Mutating a minibinder against cobyric acid synthase

The target is the GATase cobBQ-type domain of cobyric acid synthase from Chlorobaculum tepidum.

Target sequence: KIGVAAIYFPHISNFTDLAPLERDPSVELHYLHRPKSLDGYKALILPGSKNVRGDLAWLETMGWRDEIEKFRKRGGIIVGLCGGYQMLGASIADPYGVEGAPGASAGLAMLPVETVLEREKALCNSVGKIAGTPFFVSGYEIHMGRTALEPGASPLLEVTERNGVATDDFDGAKSADGQVTGTYFHGFFDRPEV

Starting binder sequence: SRFEELKKQATEVLLDMAEILEDNPKVRIYFDDPAIINAIIAIQQAINAKDAKALAAALKILRAKFKEIRARDDADDDDDDDDDRRRRRRRRRQ

This is the structural model for those sequences.
């Protein structure tokens, strides 16, 4: 079995994104409520959050950053989904107070992206290709915010369809060393290839 | 130092909050309170700025809110089920 850890944020959302991993007999998924050594795990997931800046502050104050950095240095795989993807970037701005008081927070800076939270949700049925591979995923892009890649950054997905209409766009990000990825794609884990 | 002591206290409160959430997941809805969210953000901002005064203020707010959550959790577990069940049995026997 492959050990996978997911951080249990106080405002965790979209548990269904991880359901395929919970059902997979080759995967042992553990939700972690507090910082601990990740030595027994192959991957760490930062799941979605209803209050990204609040959960990020919680994550940092509890001491998770040190454990995550140690895990990455040892070759651990880090995946951020929706709010978790936003946390992995350089910054998260909430100028409209969508999740609370307006303001901005510094992210974990493991992905070369910046996020601005917006009032309006983006919701699309989408098909994408994992960049640099022949593998496709289908699912929903659901997010309240825009995430911009820094110049020269690598997207994770080439989005080929949105709501049944062909498109030529991108979603997600991947770190230069390939150890950290993030995406807004719900259903990302539904395909065994990923 | 006072800053380092307050930082340790903030970590301890958040660990206590994580424990109650792990033991009783239904209390999660009480963490949606904007005052709790803003206090946690303010704590991290005060730690980054090494501002002991701001950290103490934010921590005071968080402690007060967590005390309210703990009281609600205790009331749900102890009073509603046992008292109602015992009162119903006593009425039925009369």
């Amino acid at each position: 079995k492959i050990g996978v850890a997911a951080i249990y944020f106080p405002h965790i959302s979209n548990f269904t994104d991880l359901a395929p991993l919970e059902r997979d007999p080759s995967v042992e998924l553990h939700y972690l409520h507090r910082p601990k050594s990740l030595d027994g795990y192959k991957a760490l997931i930062l799941p979605g959050s209803k209050n990204v800046r609040g959960d990020l502050a919680w994550l940092e104050t509890m001491g998770w950053r040190d454990e995550i950095e140690k895990f990455r240095k040892r070759g651990g795989i880090i995946v951020g989904l929706c709010g978790g993807y936003q946390m992995l970037g350089a910054s998260i701005a909430d100028p409209y107070g969508v999740e609370g008081a307006p303001g901005a927070s510094a992210g974990l800076a493991m992905l070369p992206v910046e996020t601005v939270l917006e009032r309006e949700k983006a919701l699309c049925n989408s098909v994408g290709k994992i960049a640099g591979t022949p593998f496709f995923v289908s699912g929903y892009e659901i997010h309240m915010g825009r995430t911009a890649l820094e110049p020269g950054a690598s997207p994770l997905l080439e989005v080929t369809e949105r709501n049944g209409v062909a498109t030529d766009d991108f979603d997600g990000a991947k770190s230069a060393d390939g150890q950290v990825t993030g995406t807004y794609f719900h259903g990302f884990f539904d395909r065994p290839e990923v | 130092s006072r800053f380092e002591e307050l930082k340790k206290q903030a970590t301890e409160v958040l660990l206590d909050m994580a424990e109650i959430l792990e033991d009783n997941p239904k209390v999660r809805i009480y963490f949606d309170d904007p005052a709790i969210i803003n206090a946690i953000i303010a704590i991290q901002q005060a730690i980054n700025a090494k501002d002991a005064k701001a950290l103490a203020a934010a921590l005071k707010i968080l402690r007060a809110k967590f005390k309210e959550i703990r009281a609600r959790d205790d009331a749900d577990d102890d009073d509603d089920d046992d008292d109602d069940r015992r009162r119903r049995r006593r009425r039925r026997r009369q």

All structures here are computer models, and every effect on binding is predicted from them rather than measured.

What does A18Y+E22H+I43W+Q44Y do to the starting binder? It is predicted to be strongly deleterious, and the starting design remains the parent, on which the next mutations are made. In the parent, E22 on helix 1 forms a salt bridge with target R34, and Q44 on helix 3 hydrogen-bonds to target T61. Binder A18 and I43 only graze the target. The mutant has no reliable placement, so its contacts are unknown. Losing polar pairings while adding bulky rings could explain the result, but no single mutation can be blamed.

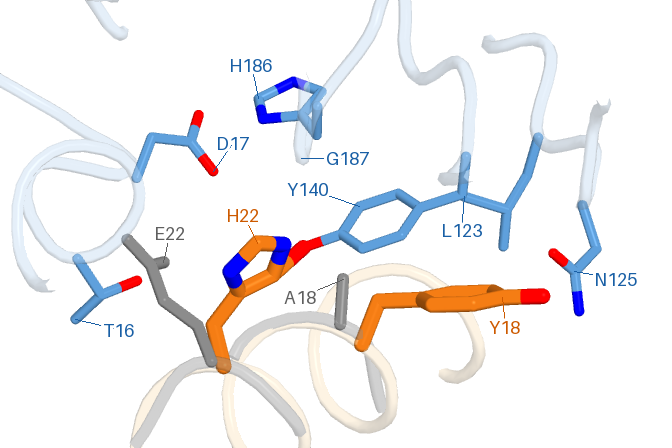
E22H and A18Y, with the old binder laid onto the new pose, show old side chains in gray and new ones in orange near blue target residues including D17, Y140 and H186. These views use one predicted model apiece and draw its polar contacts as dashes; the discussion ignores those that don't recur across predictions.

How does R28K+I36L fare? The pair gives a predicted gain and becomes the parent. On binder helix 2, R28 lies against target P10, I12 and F15, whereas K28 hydrogen-bonds to the backbone of target I12, despite the like charge of target K50 nearby. Binder position 36, on helix 3, makes no lasting contact in either form. Elsewhere, binder T11 now meets target M62, and binder F31 meets target P10. A closer overall fit may be responsible, and either mutation could bring it about.

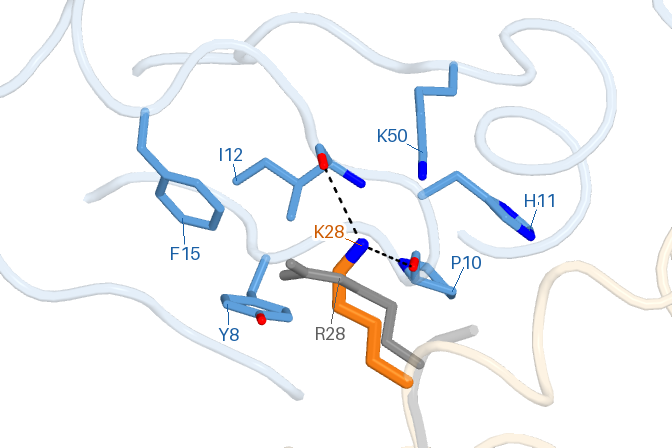
R28K is shown with target Y8, P10, H11, I12, F15 and K50.

What is the effect of D78G? It is predicted to be neutral, so the parent is kept. Neither aspartate nor glycine at this helix 4 position stays in touch with the target, which is probably why removing the charge matters little.

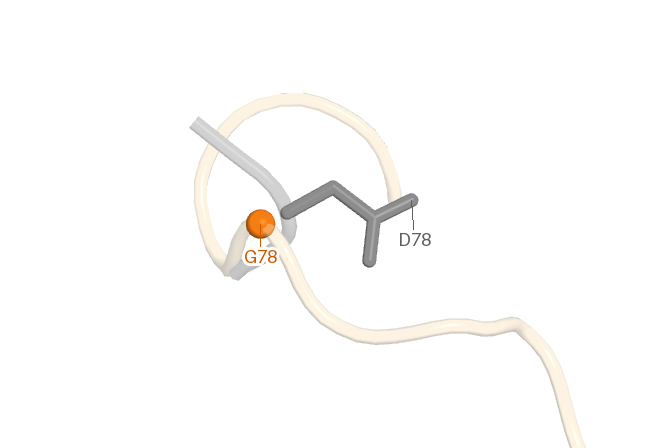
D78G is shown with no target residue close enough to draw.

What happens with L15D+F31L+I40W+Q44S? The result is a large predicted loss, and the mutations are dropped. In the parent, L15 rests on target R34 and M62, F31 on target P10 and W58, and I40 on target A57 and W58, while Q44 hydrogen-bonds to target T61. The mutant cannot be placed with confidence. Adding a charge and resizing side chains around this largely nonpolar patch plausibly spoils the fit, though the individual effects cannot be separated.

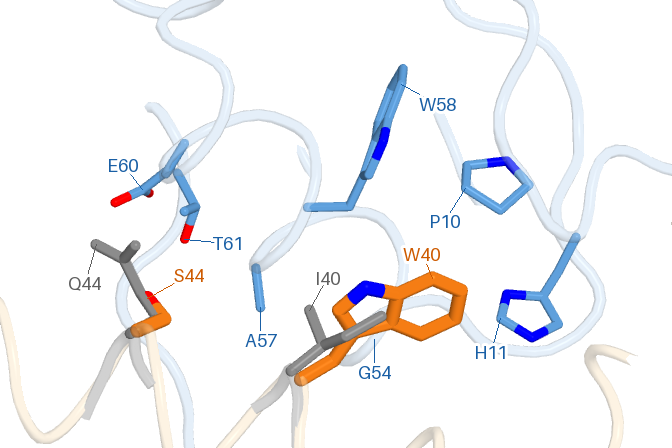
I40W and Q44S are shown with target residues including A57, W58, E60 and T61.

How does V13T+Y30L+R63K+R85K compare with the parent? It is expected to be a stronger binder, and all four mutations are carried forward. They lie on helices 1, 2, 4 and 5, respectively, and none holds a contact with the target before or after. Binder A18 gains contact with target R34, while binder K28 loses its hydrogen bond to target I12. These shifts do not clearly explain the gain.

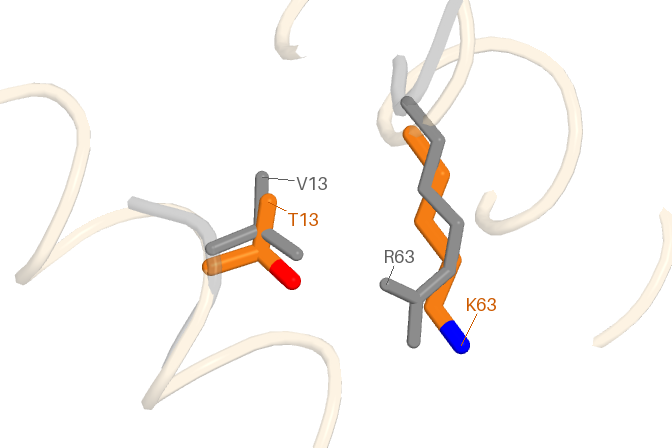
V13T and R63K are shown with no target residue within drawing range.

What comes of L14K+E22W+K28G+I37Y? This round is predicted to be severely deleterious, and the parent stands. Its L14 nestles against target W58, T61 and M62, and its I37 against target H11 and N51. Its E22 pairs with target R34, and its K28 now touches target Y8 and hydrogen-bonds to the backbone of target P10. No dependable complex emerges for the mutant. A charge in the nonpolar patch, larger rings and a helix-loosening glycine are all possible causes.

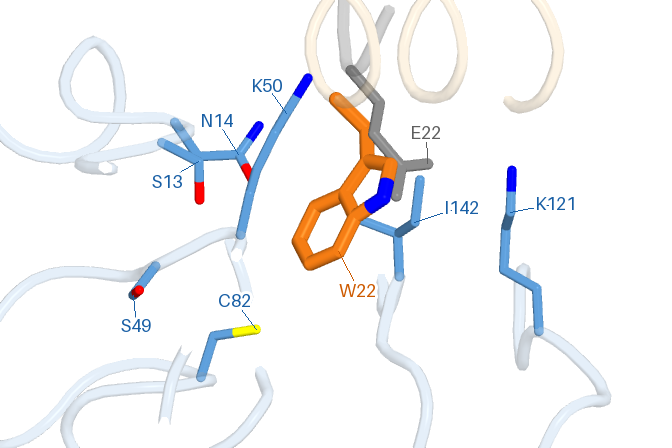
E22W is shown with the old binder laid onto the new pose, near target residues including N14, K50 and K121.

Does Q45D+A58G change anything? The predicted effect is neutral, and neither mutation is retained. Binder Q45, on helix 3, brushes target R53 and A104, but D45 holds no contact, even with that positive charge nearby. Binder position 58, on helix 4, stays off the interface. Binder M17, A18 and F31 pick up contact with target W58, so extra contacts in a model need not bring a predicted gain.

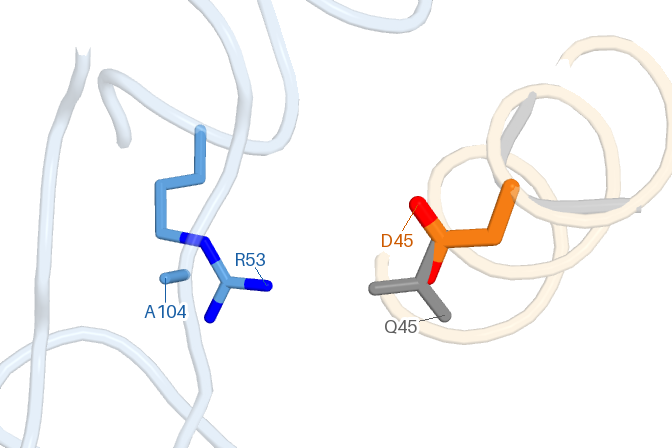
Q45D is shown beside target R53 and A104.

What about K28F+N38Y+I41F+Q44R? This mutant is expected to be a much weaker binder and is set aside. In the parent, K28 and Q44 hydrogen-bond to target P10 and T61, respectively, I41 fits against target R53 and G54, and N38 skims target A101. The mutant's position on the target is uncertain. A phenylalanine side chain cannot replace lysine's hydrogen bond, and the larger residues may crowd helix 3, but either explanation is an inference.

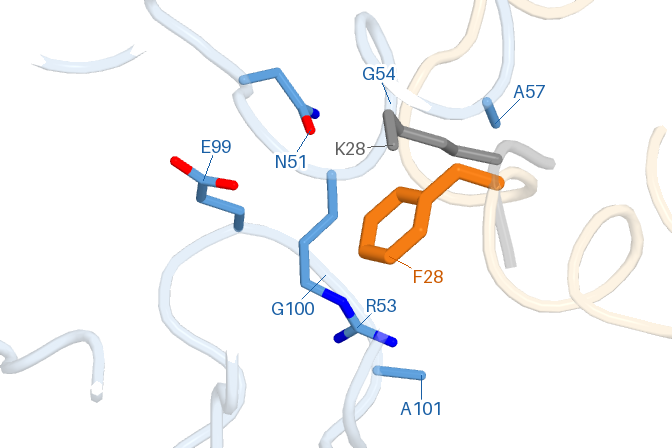
K28F is shown with the old binder laid onto the new pose, near target residues including N51, R53 and E99.

Where does I43S lead? It brings a slight predicted gain, and the mutant becomes the parent. On binder helix 3, I43 only just reaches target T61, and the smaller, polar S43 has no persistent contact. A large hydrophobic side chain seems unnecessary at this edge of the interface, although the contacts do not show why serine would be preferred.

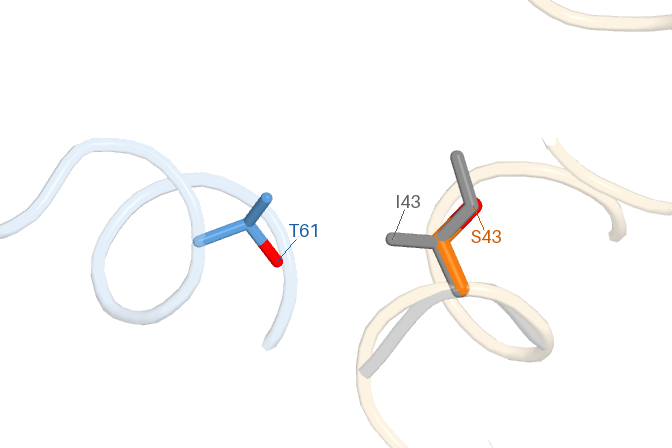
I43S is shown next to target T61.

How does the binder respond to E5R+K7R+T11R+S43I? The combination is predicted to be neutral, leaving the parent in place. On helix 1, binder positions 5 and 7 remain clear of the target. Binder R11 keeps threonine's contact with target M62 but loses its hydrogen bond to the backbone of target T61. The restored binder I43 grazes that same threonine, and binder E19 loses contact with target R34. The hydrogen bond from position 11 appears dispensable, unless the other mutations compensate.

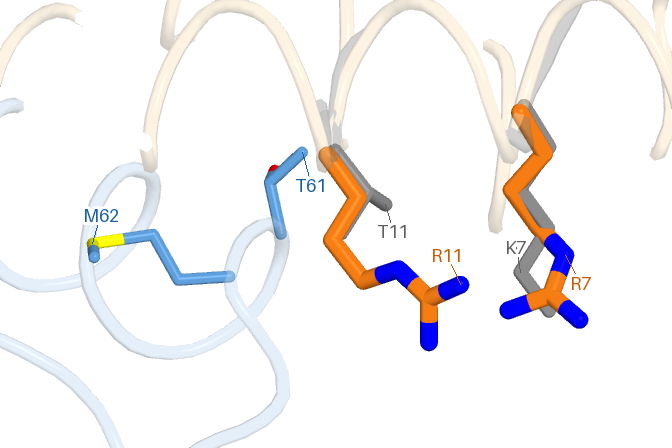
T11R and K7R are shown with target T61 and M62.

What does S43I+F66Y do? No appreciable change is predicted, and the parent is retained. Binder I43 again lightly touches target T61, while position 66 on binder helix 4 stays out of contact. Binder E19 leaves target R34, and binder Q44 loses its hydrogen bond to the backbone of target T61. Isoleucine has now returned twice without a clear cost, consistent with serine's advantage being small.

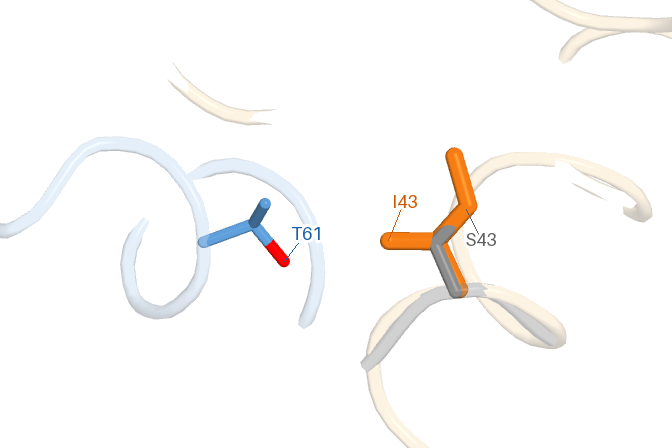
S43I is shown next to target T61.

How does E19D+D77E turn out? It is predicted to be neutral and is not adopted. On binder helix 1, E19 leans on target R34, and the shorter D19 forms a salt bridge with it. However, binder E22 loses its own bridge to that arginine, binder A18 loses contact with it, and binder K28 leaves target Y8. One salt bridge seems simply to replace another. Binder position 77, on helix 4, is off the interface throughout.

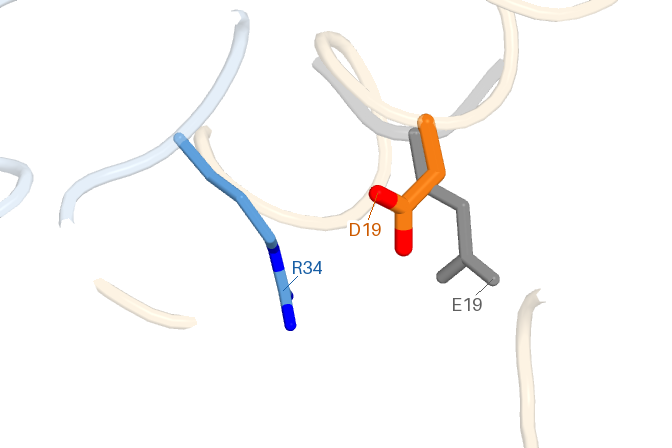
E19D is shown with target R34.

What does Q45D do on its own? Predicted binding is about the same, so the parent continues. The light touch of binder Q45 on target R53 and A104 again disappears, with no salt bridge in its place. Binder I41 gains contact with target A57, while binder E19 and E22 lose their pairings with target R34 and binder K28 parts from target Y8. The glutamine's contact appears to contribute little.

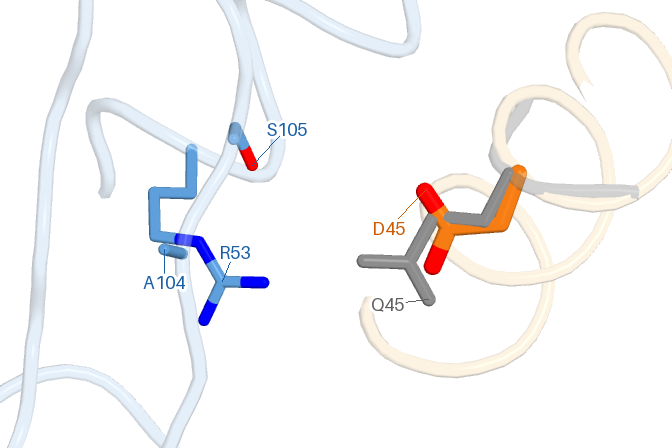
Q45D is shown with target R53, A104 and S105.

What follows from M17F+K28W? A large loss is predicted, and the pair is discarded. On binder helix 1, F17 lies against target W58, as M17 does. Binder W28, however, gives up both the contact with target Y8 and the hydrogen bond to the backbone of target P10. Binder L21 also leaves target Y8, which binder K85 and R89 now reach, and binder A18 and E19 separate from target R34. This rearrangement suggests that tryptophan fits poorly beside the target loop, though M17F may share the responsibility.

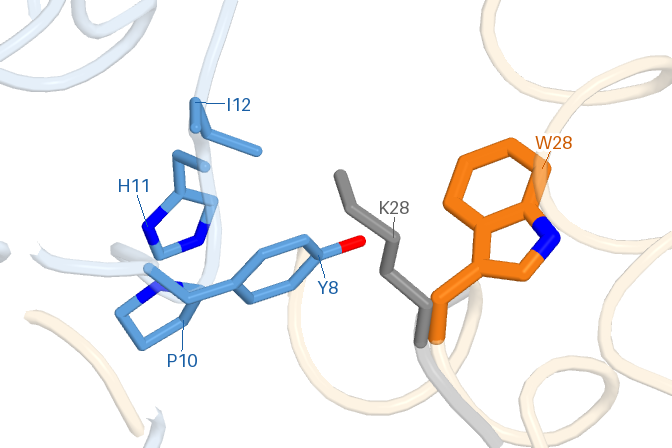
K28W is shown with target Y8, P10, H11 and I12.

Does Q45N+D74E make a difference? The pair is predicted to be neutral, and the parent is unchanged. The shorter binder N45 loses glutamine's faint contact with target R53 and A104, and binder position 74, on helix 4, never engages the target steadily. Binder E19 and E22 again lose their pairings with target R34, suggesting that the salt bridge there is not essential.

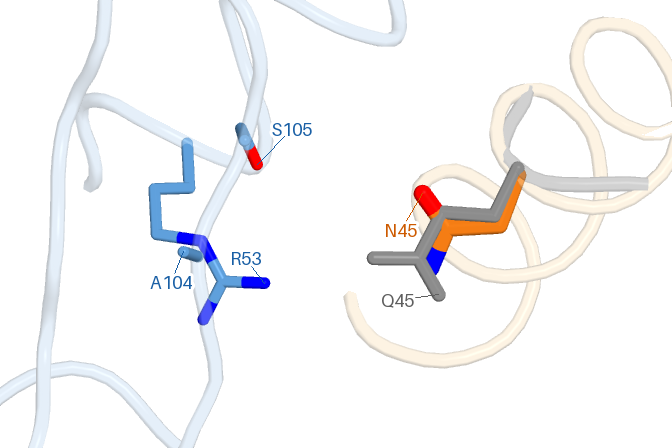
Q45N is shown with target R53, A104 and S105.

What happens when K28R restores the starting residue? The predicted effect is neutral, and lysine stays. Binder R28 keeps the hydrogen bond to the backbone of target P10 but not the contact with target Y8, and binder E19 loses touch with target R34. Either long, flexible hydrogen-bond donor seems to suit this loop. The earlier gain from R28K+I36L may therefore owe something to I36L, although the surrounding sequence has since changed.

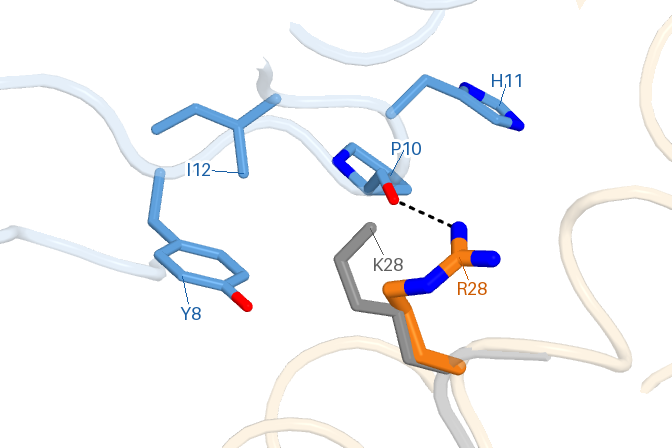
K28R is shown with target Y8, P10, H11 and I12.

How does L15E fare? It is predicted to be deleterious, so leucine is kept. On binder helix 1, L15 touches target R34 and M62, whereas E15 retains only the methionine and forms no salt bridge with the arginine. Binder T11, L14 and E19 lose contact with target M62, W58 and R34, respectively, though binder I41 gains target A57. A carboxylate probably unsettles the nonpolar packing here, which would also fit the loss in the round containing L15D.

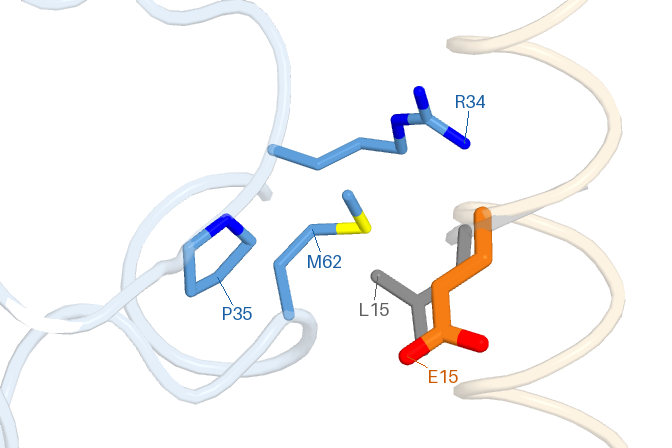
L15E is shown with target R34, P35 and M62.

The best design overall carries V13T+R28K+Y30L+I36L+I43S+R63K+R85K. It is expected to be a much stronger binder than the starting design, and its interface is modelled with moderate confidence.

Final binder sequence: SRFEELKKQATETLLDMAEILEDNPKVKILFDDPALINAIIASQQAINAKDAKALAAALKILKAKFKEIRARDDADDDDDDDDDKRRRRRRRRQ

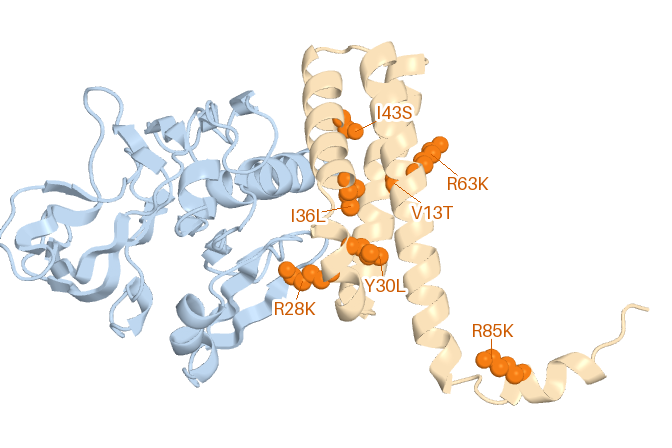
The final complex shows the target in pale blue and the binder in pale orange, with side chains that differ from the start as orange spheres.

For this target, the predictions favor a hydrophobic binder face over the helix bearing target A57, W58 and M62. Binder L14, L15, M17, the small A18, F31 and I40 supply it, with the most direct evidence for leucine at position 15. Aliphatic side chains extend this face, with binder L21 on target Y8 and P10, binder I37 on target H11 and N51, and binder I41 on target R53 and G54.

Around that face, the favored designs keep polar contacts. Lysine or arginine at binder position 28 hydrogen-bonds to the backbone of target P10, the backbone of binder F31 to target H11, and binder Q44 to target T61. Every replacement of Q44 accompanies a large predicted loss, though always alongside other mutations. The hydrogen bond from binder T11 and the salt bridge from binder E22 appear more negotiable. Serine is slightly favored at binder position 43, position 45 accepts several polar residues, and mutations away from the interface can help for reasons the contacts do not reveal.

The predictions argue against an acid at binder position 15, against combinations that put an aromatic residue or glycine at position 28, and against adding several bulky or charged side chains to the contact face at once.